# Reshaping a minibinder against alpha-N-arabinofuranosidase 2

The starting design is a helical minibinder of 64 residues that sits against a group of loops on alpha-N-arabinofuranosidase 2 from Enterobacteriaceae. All structures and binding outcomes here are computational estimates, and none has been measured.

Target sequence: MQTWPNPFIEQRADPYILHHEGQYYFIASVPEYDRLEIRRADSLEGLRSADEVVVWRKPDTGPMSQLIWAPELHWIDGKWYIYFAATHTQALDKLGMFQHRMFALECSDSDPLTGTWVEKGQIQTRSIPLRWMRPPLFTRENAGICGRKKPRISPVTRTCTCAKWKTRGR

Starting binder: SPRFNRELLANPHIEDATRVQLIRVLRERYGFSAAEVRRIAREDFGASEEDLDRLFRGYEESRQ

Here is the predicted structure of the unmutated complex.
């Protein structure tokens, strides 16, 4: 009955899969909410066993210092981007809501697992193309890779099994 | 959402003060009983009884 209509406030550590030039890339929130990791494999099934590579860690203070979650990986105009939610405080506001904003990292190197990621600051929703605010319409999620597992200490993994790629043909 | 709040409540990497606020939201905004909150956090998300005891004590003290 009651729902939270603002996706930035309810944004969870949903899994994100990108198929790019024959490779599958996976990114999701980690239970510690303190870093971003990428996996890569030749197949969706291969993502389950692929090594995680840490590509960015949160700073100790500042607007991106808390609760890193809901990342998305994009290839745009010859560069890699990670969009993610973060906040300066874990405290809830008066409405009982987390205080997240959206931020971006940019990687100009060809390999996003070994390249250098640069902080680009907060994203203004009005300045972000709609395709960056949702999963790419033609990107498919692997329900098997997200699994229907119910990890007791990794809520991101459980959220992964529920994520959907399709947007109903919008 | 109540599900996400229960997940975070059970996550030991979340600060205790925030986990107590999540109990407050679940109890007072959504109307869950203490028993329901504890059971779901324990059974579905793996919260320890020691954590739950500490967090609920903090919640009850914060209501004073």
């Amino acid at each position: 009955m009651q729902t939270w209509p603002n996706p930035f406030i309810e944004q969870r550590a949903d899994p994100y899969i990108l198929h790019h030039e024959g490779q599958y890339y996976f990114i999701a929130s980690v239970p510690e909410y303190d870093r971003l990791e990428i996996r890569r494999a030749d197949s969706l099934e291969g993502l389950r066993s692929a090594d995680e590579v840490v590509v960015w860690r949160k700073p100790d203070t500042g607007p991106m210092s808390q609760l890193i979650w809901a990342p998305e990986l994009h290839w745009i105009d010859g560069k890699w981007y990670i969009y993610f939610a973060a906040t300066h405080t874990q405290a809830l506001d008066k409405l009982g809501m987390f205080q997240h904003r959206m931020f971006a990292l940019e990687c100009s190197d060809s390999d996003p697992l070994t390249g250098t990621w640069v902080e680009k600051g907060q994203i203004q929703t009005r300045s972000i193309p709609l395709r960056w605010m949702r999963p790419p319409l033609f990107t498919r999620e692997n329900a098997g890779i997200c699994g229907r597992k119910k990890p007791r200490i990794s809520p991101v993994t459980r959220t992964c099994t529920c994520a959907k790629w399709k947007t109903r043909g919008r | 959402s109540p599900r996400f709040n229960r997940e975070l409540l059970a996550n030991p990497h979340i600060e205790d003060a925030t986990r107590v606020q999540l109990i407050r939201v679940l109890r007072e905004r959504y109307g869950f009983s203490a028993a329901e909150v504890r059971r779901i956090a324990r059974e579905d998300f793996g919260a320890s009884e020691e954590d739950l005891d500490r967090l609920f004590r903090g919640y009850e003290e914060s209501r004073q």

On the binder's first helix, F4 rests on target W69, L8 lies against target Y33, W69 and F98, and E7 forms a salt bridge with target R12. In the following loop, binder N11, H13, I14 and E15 meet target P31, E32, Y33 and Q90, respectively. From the second helix, T18, Q21 and R29 hydrogen-bond to the target backbone at Q90, L92 and L95, while T18 and L22 lean on target F98.

Each round makes substitutions in the template, the best design so far, and is compared with it. Substituted positions always belong to the binder.

## The two helices and the loop between them

Round 1 tries E7→R/L22→Y, replacing the partner of target R12 and a leucine that touches target F98. The pair leaves the predicted hold on the target far looser, and the template stays. No reliable pose emerges. Arginine might repel R12, or tyrosine might crowd F98, but the effects cannot be separated.

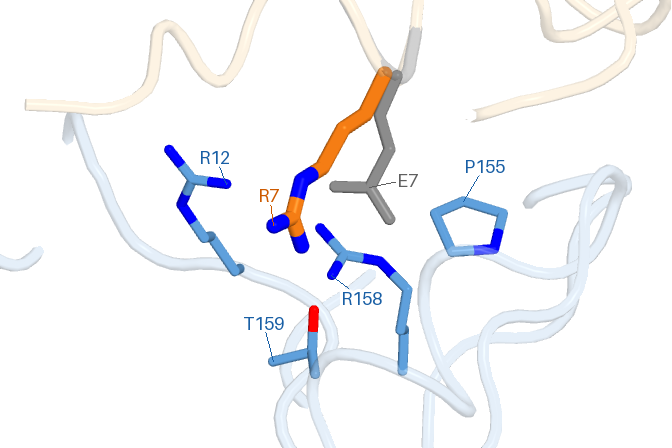
E7→R laid onto the earlier pose near target R12, P155, R158 and T159, with the old side chain gray, the new one orange and target residues blue. Throughout, dashed lines are the polar contacts of just the one model drawn; the text goes by what most predictions agree on, which may be fewer bonds.

Round 2 makes Q21→M, where glutamine lies against target L92 and hydrogen-bonds to its backbone. Predicted binding strength is much lower than for the template. Methionine only grazes L92, and the binder shifts toward target P135, L137 and F138, parting F4 and L8 from target W69 and L22 from target F98. The glutamine amide probably anchors the second helix through a bond that methionine cannot replace.

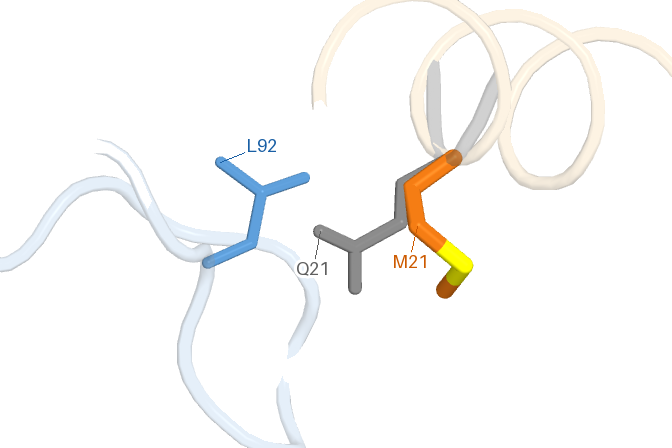
Q21→M beside target L92, with the old binder laid onto the new pose.

Round 3 introduces N5→Y at a first-helix position with no steady target contact. This renders the binder more potent in the prediction, and the variant becomes the template. Y5 hydrogen-bonds to the backbone of target G96. The pose shifts, with binder N11 gaining a hydrogen bond to target Y33 and T18 leaving target F98. Tyrosine likely reaches a backbone group too distant for asparagine.

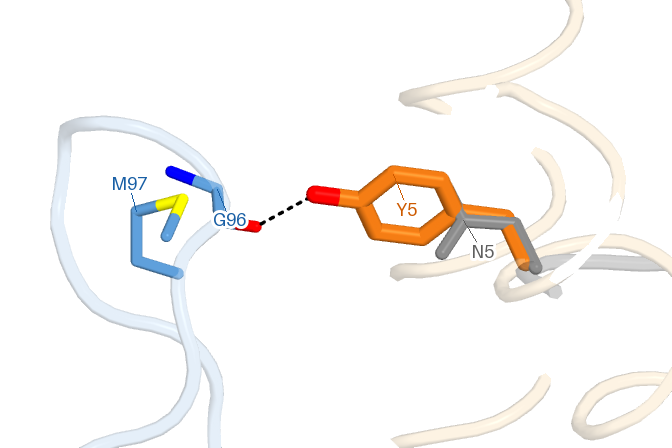
N5→Y near target G96 and M97, with the old binder laid onto the new pose.

In round 4, consider R3→F/E15→T. R3 rests on target L137, while E15 lies against target Q90 and bonds to it through its own backbone. The pair is predicted to worsen binding and is dropped. In a shifted pose, F3 meets target N142 and I145, and N11 leans on target Y33. T15 keeps the backbone bond but loses the packing against Q90. Either substitution could be responsible.

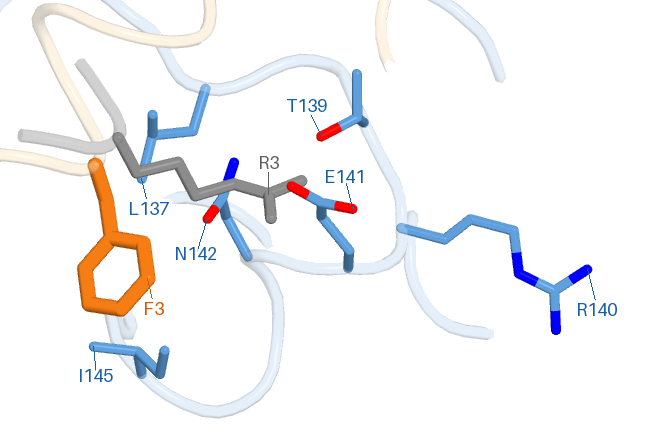
R3→F with target L137, T139, R140, E141, N142 and I145.

Round 5 tests E7→R alone. In this template, E7 touches target L137 and F138 and hydrogen-bonds to T139 and the F138 backbone. Assuming the binder acquires the arginine, the complex is expected to be more stable, so it is carried forward. R7 lies along L137 and T139, bonds to T139 and forms a salt bridge with target E141. Binder T18 regains target F98, while N11 loses its bond to target Y33.

Position 7 now faces an acidic partner, which plausibly favors a positive charge. Round 1 differs in both its starting pose and the added L22→Y, so either could account for the contrast.

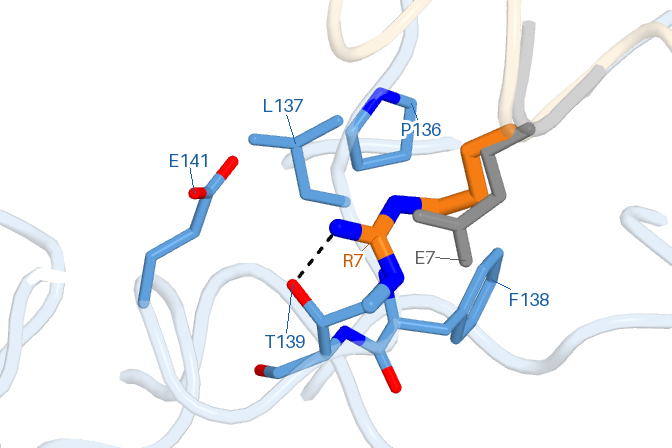
E7→R with target P136, L137, F138, T139 and E141.

## The amino terminus and the contacts with target Q90 to F98

Round 6 combines P2→A/E15→Q. P2 has no steady target contact, and E15 has its packing and backbone bond with target Q90. The pair leaves the modelled hold much looser. A2 remains free and Q15 preserves both contacts, yet the pose shifts and R7 loses its bonds to target T139 and E141. Local contacts do not explain the movement.

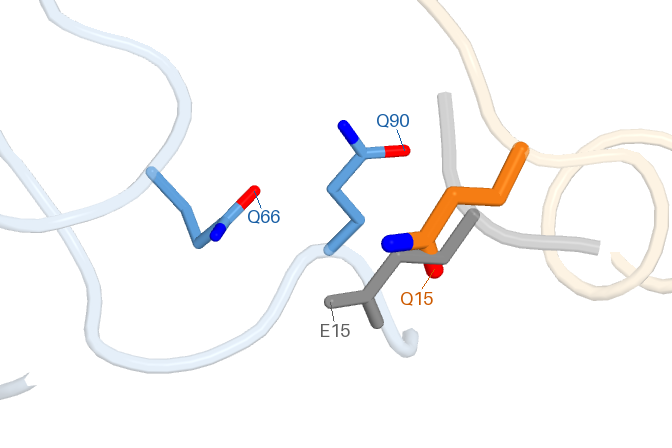
E15→Q beside target Q66 and Q90.

Round 7 tries P2→A/R29→L, changing the free proline and the arginine that bonds to the backbone of target L95. Computed binding strength falls far below the template's, and no dependable pose is found. Leucine cannot supply that side-chain hydrogen bond, but the loss cannot be assigned to it while P2 also changes.

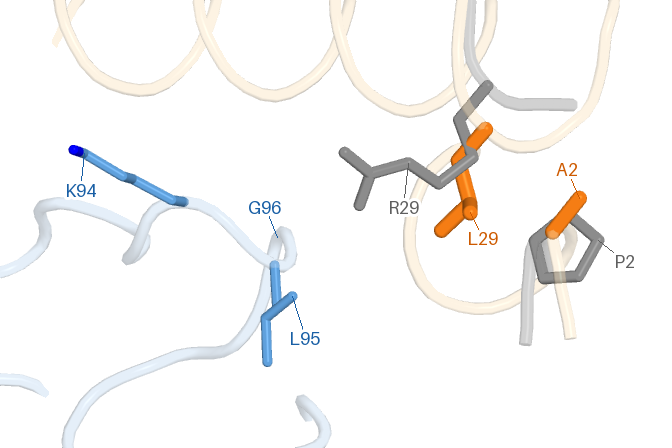
R29→L, from the P2→A/R29→L variant, near target K94, L95 and G96.

Round 8 makes Y5→L, removing a tyrosine that bonds to the backbone of target G96 and rests on F98. This renders the binder far less potent by prediction, and its placement becomes uncertain. Both leucine and the original asparagine fare worse than tyrosine, suggesting that the site rewards a long aromatic side chain with a polar tip.

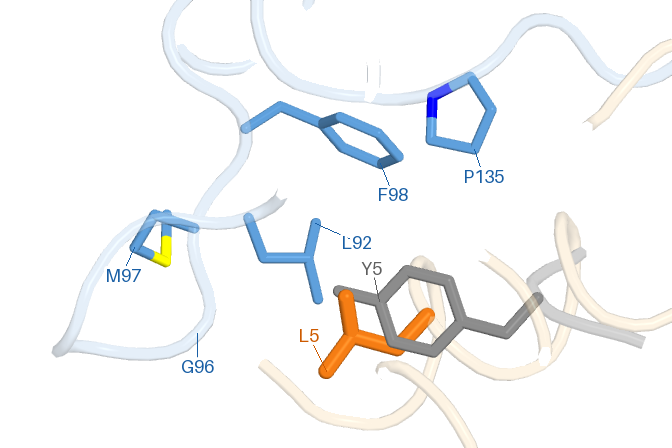
Y5→L with target L92, G96, M97, F98 and P135.

For round 9, consider P2→A alone, at a position with no steady hold on the target. It is predicted to worsen binding greatly. A2 gains no contact, the pose moves, R7 loses its bonds to target T139 and E141, and N11 loses its bond to target P31. Proline may shape the start of the first helix in this template. Its replacement could be enough to account for rounds 6 and 7.

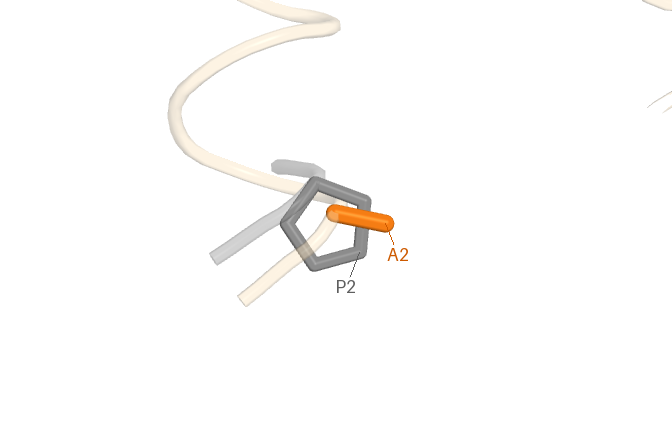
P2→A, with no target residue close enough to be drawn.

Round 10 isolates E15→T at the loop position that lies against target Q90 and bonds to it through the backbone. With this substitution, the complex is expected to be far less stable, and no trustworthy pose results. Together with round 4, this suggests that short, branched threonine covers Q90 poorly or strains the loop.

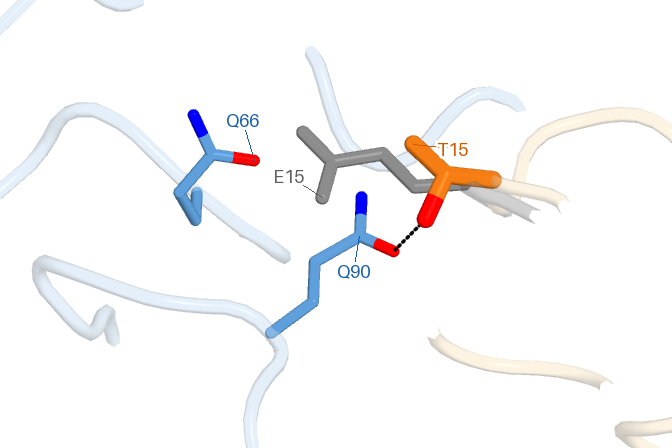
E15→T beside target Q66 and Q90.

Round 11 pairs E15→Q/I40→T, changing the same partner of Q90 and a third-helix isoleucine with no steady target contact. The pair leaves the predicted hold tighter, and both substitutions enter the template. Q15 keeps glutamate's contacts, and T40 makes no steady ones. F4 loses a contact with target P135, and R7 its hydrogen bond to target T139. The contacts offer no explanation for the gain.

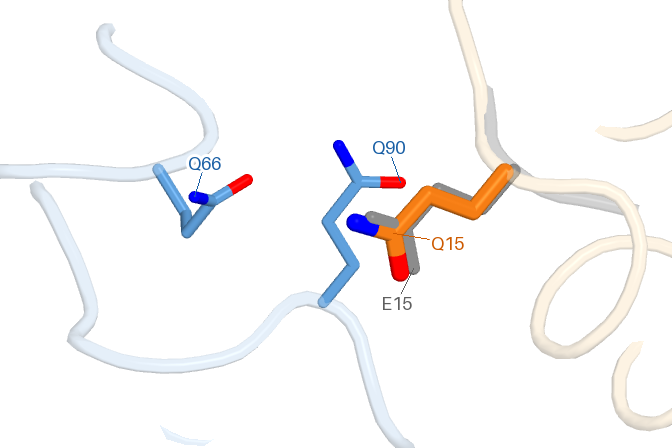
E15→Q, from the E15→Q/I40→T variant, beside target Q66 and Q90.

Round 12 returns to P2→A, with the proline still free of steady target contacts. Predicted binding strength is about level with the template, which is retained. A2 also stays free. Since the same substitution is costly in round 9, any role for proline seems to depend on the rest of the binder.

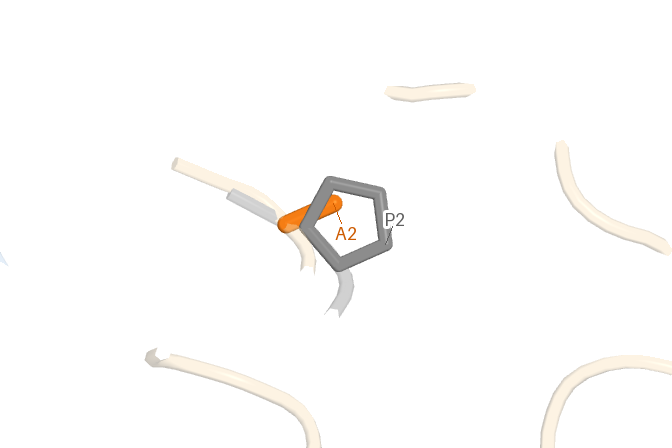
P2→A, with no target residue near enough to appear.

## Around target Y33, W69 and Q90

Round 13 tries S1→D/N11→Y. S1 has no steady target contact, whereas N11 hydrogen-bonds to the backbone of target P31. The pair renders the binder much less potent in the model, with no reliable pose. A bulky ring may not fit where the small amide bonds, although the new terminal charge could also contribute.

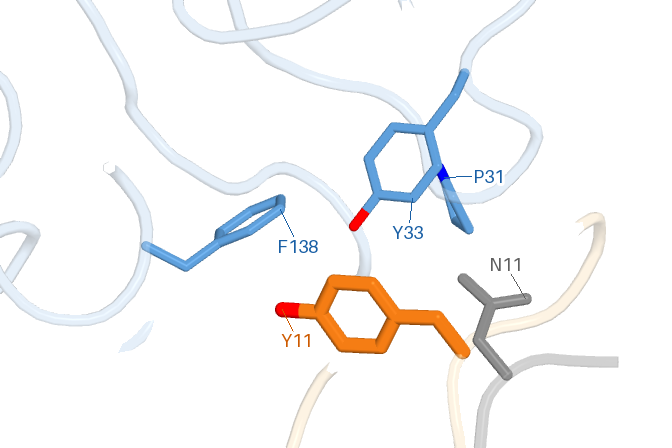
N11→Y laid onto the earlier pose near target P31, Y33 and F138.

In round 14, consider F4→Y, which adds a hydroxyl to the ring resting on target W69 and F98. It is predicted to weaken binding sharply. Y4 makes no steady contact, the pose shifts, and binder L22 loses F98 too. The hydroxyl probably lacks room or a polar partner in this aromatic patch.

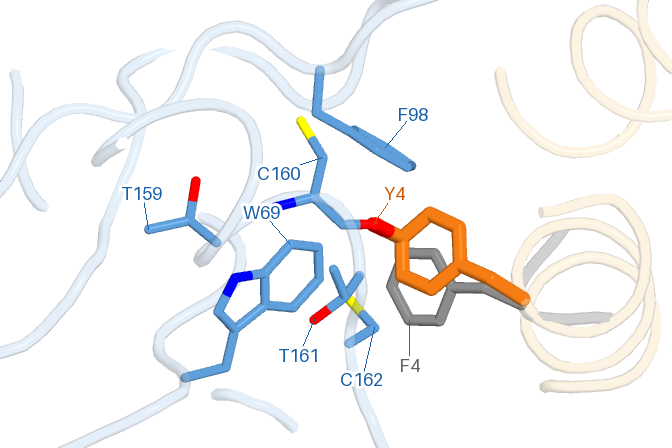
F4→Y near target W69, F98, T159, C160, T161 and C162, with the old binder laid onto the new pose.

Round 15 makes the reversal Q15→E, where glutamine lies against target Q90 and bonds to it through its backbone. Assuming the binder regains glutamate, the modelled complex is about as stable as before, and the template keeps Q15. E15 makes the same contacts despite a shift in pose, so charge seems to matter little here. This variant also retains T40 without Q15, pointing to I40→T as the likely source of the gain in round 11, perhaps through the binder's own fold.

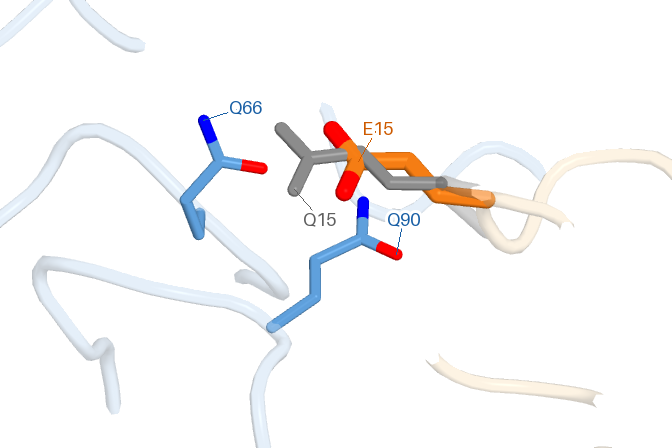
Q15→E beside target Q66 and Q90.

Round 16 tests L8→M at the leucine nestled among target Y33, W69 and F98. The substitution leaves the predicted hold looser and is not kept. M8 touches all three rings and reaches target P135, and N11 swaps its bond to target P31 for one to Y33. However, F4 loses W69 and L22 loses F98. The longer side chain seems to extend its reach at its neighbors' expense.

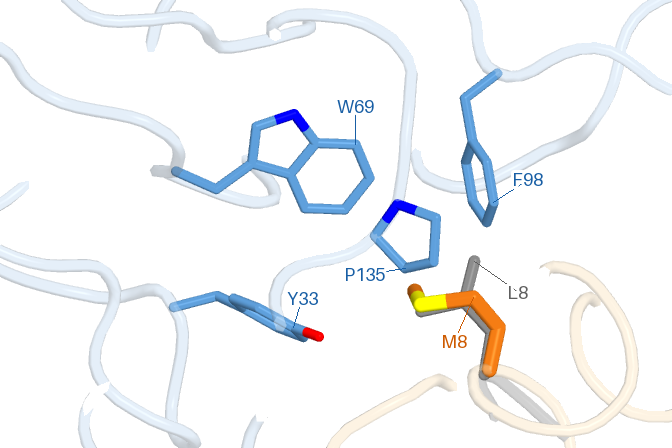
L8→M with target Y33, W69, F98 and P135, with the old binder laid onto the new pose.

## The interface as a whole

The best design is the template from round 11, carrying N5→Y/E7→R/E15→Q/I40→T. It is predicted to bind far better than the start, and its modelled interface is well defined.

Final binder: SPRFYRRLLANPHIQDATRVQLIRVLRERYGFSAAEVRRTAREDFGASEEDLDRLFRGYEESRQ

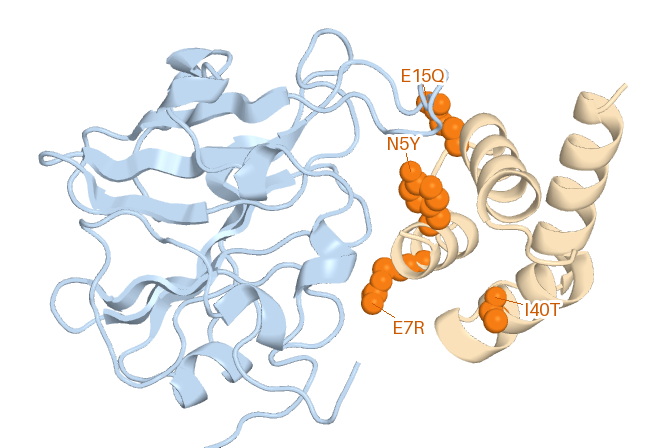
The final complex, with the target pale blue, the binder pale orange and side chains that differ from the start as orange spheres.

The predictions favor close nonpolar packing on target Y33, W69 and F98, supplied by binder F4, L8, I14 and L22. Phenylalanine is preferred to tyrosine at position 4, and leucine to methionine at position 8. Position 5 favors tyrosine, which both touches F98 and bonds to the G96 backbone.

Around this patch, the models favor polar side chains that reach the target's backbone: binder N11 to P31, T18 to Q90, Q21 to L92 and R29 to L95. Of these, only Q21 is tested alone. Position 15 accepts glutamate or glutamine against target Q90. Arginine at position 7 helps when it faces target E141, although it is not among the final design's main contacts, and T40 appears to help indirectly.

The predictions argue against replacing backbone-bonding side chains with nonpolar ones, putting threonine at position 15, or enlarging residues already fitted to the aromatic patch. They also advise care with P2, which can affect the modelled pose without any steady contact of its own.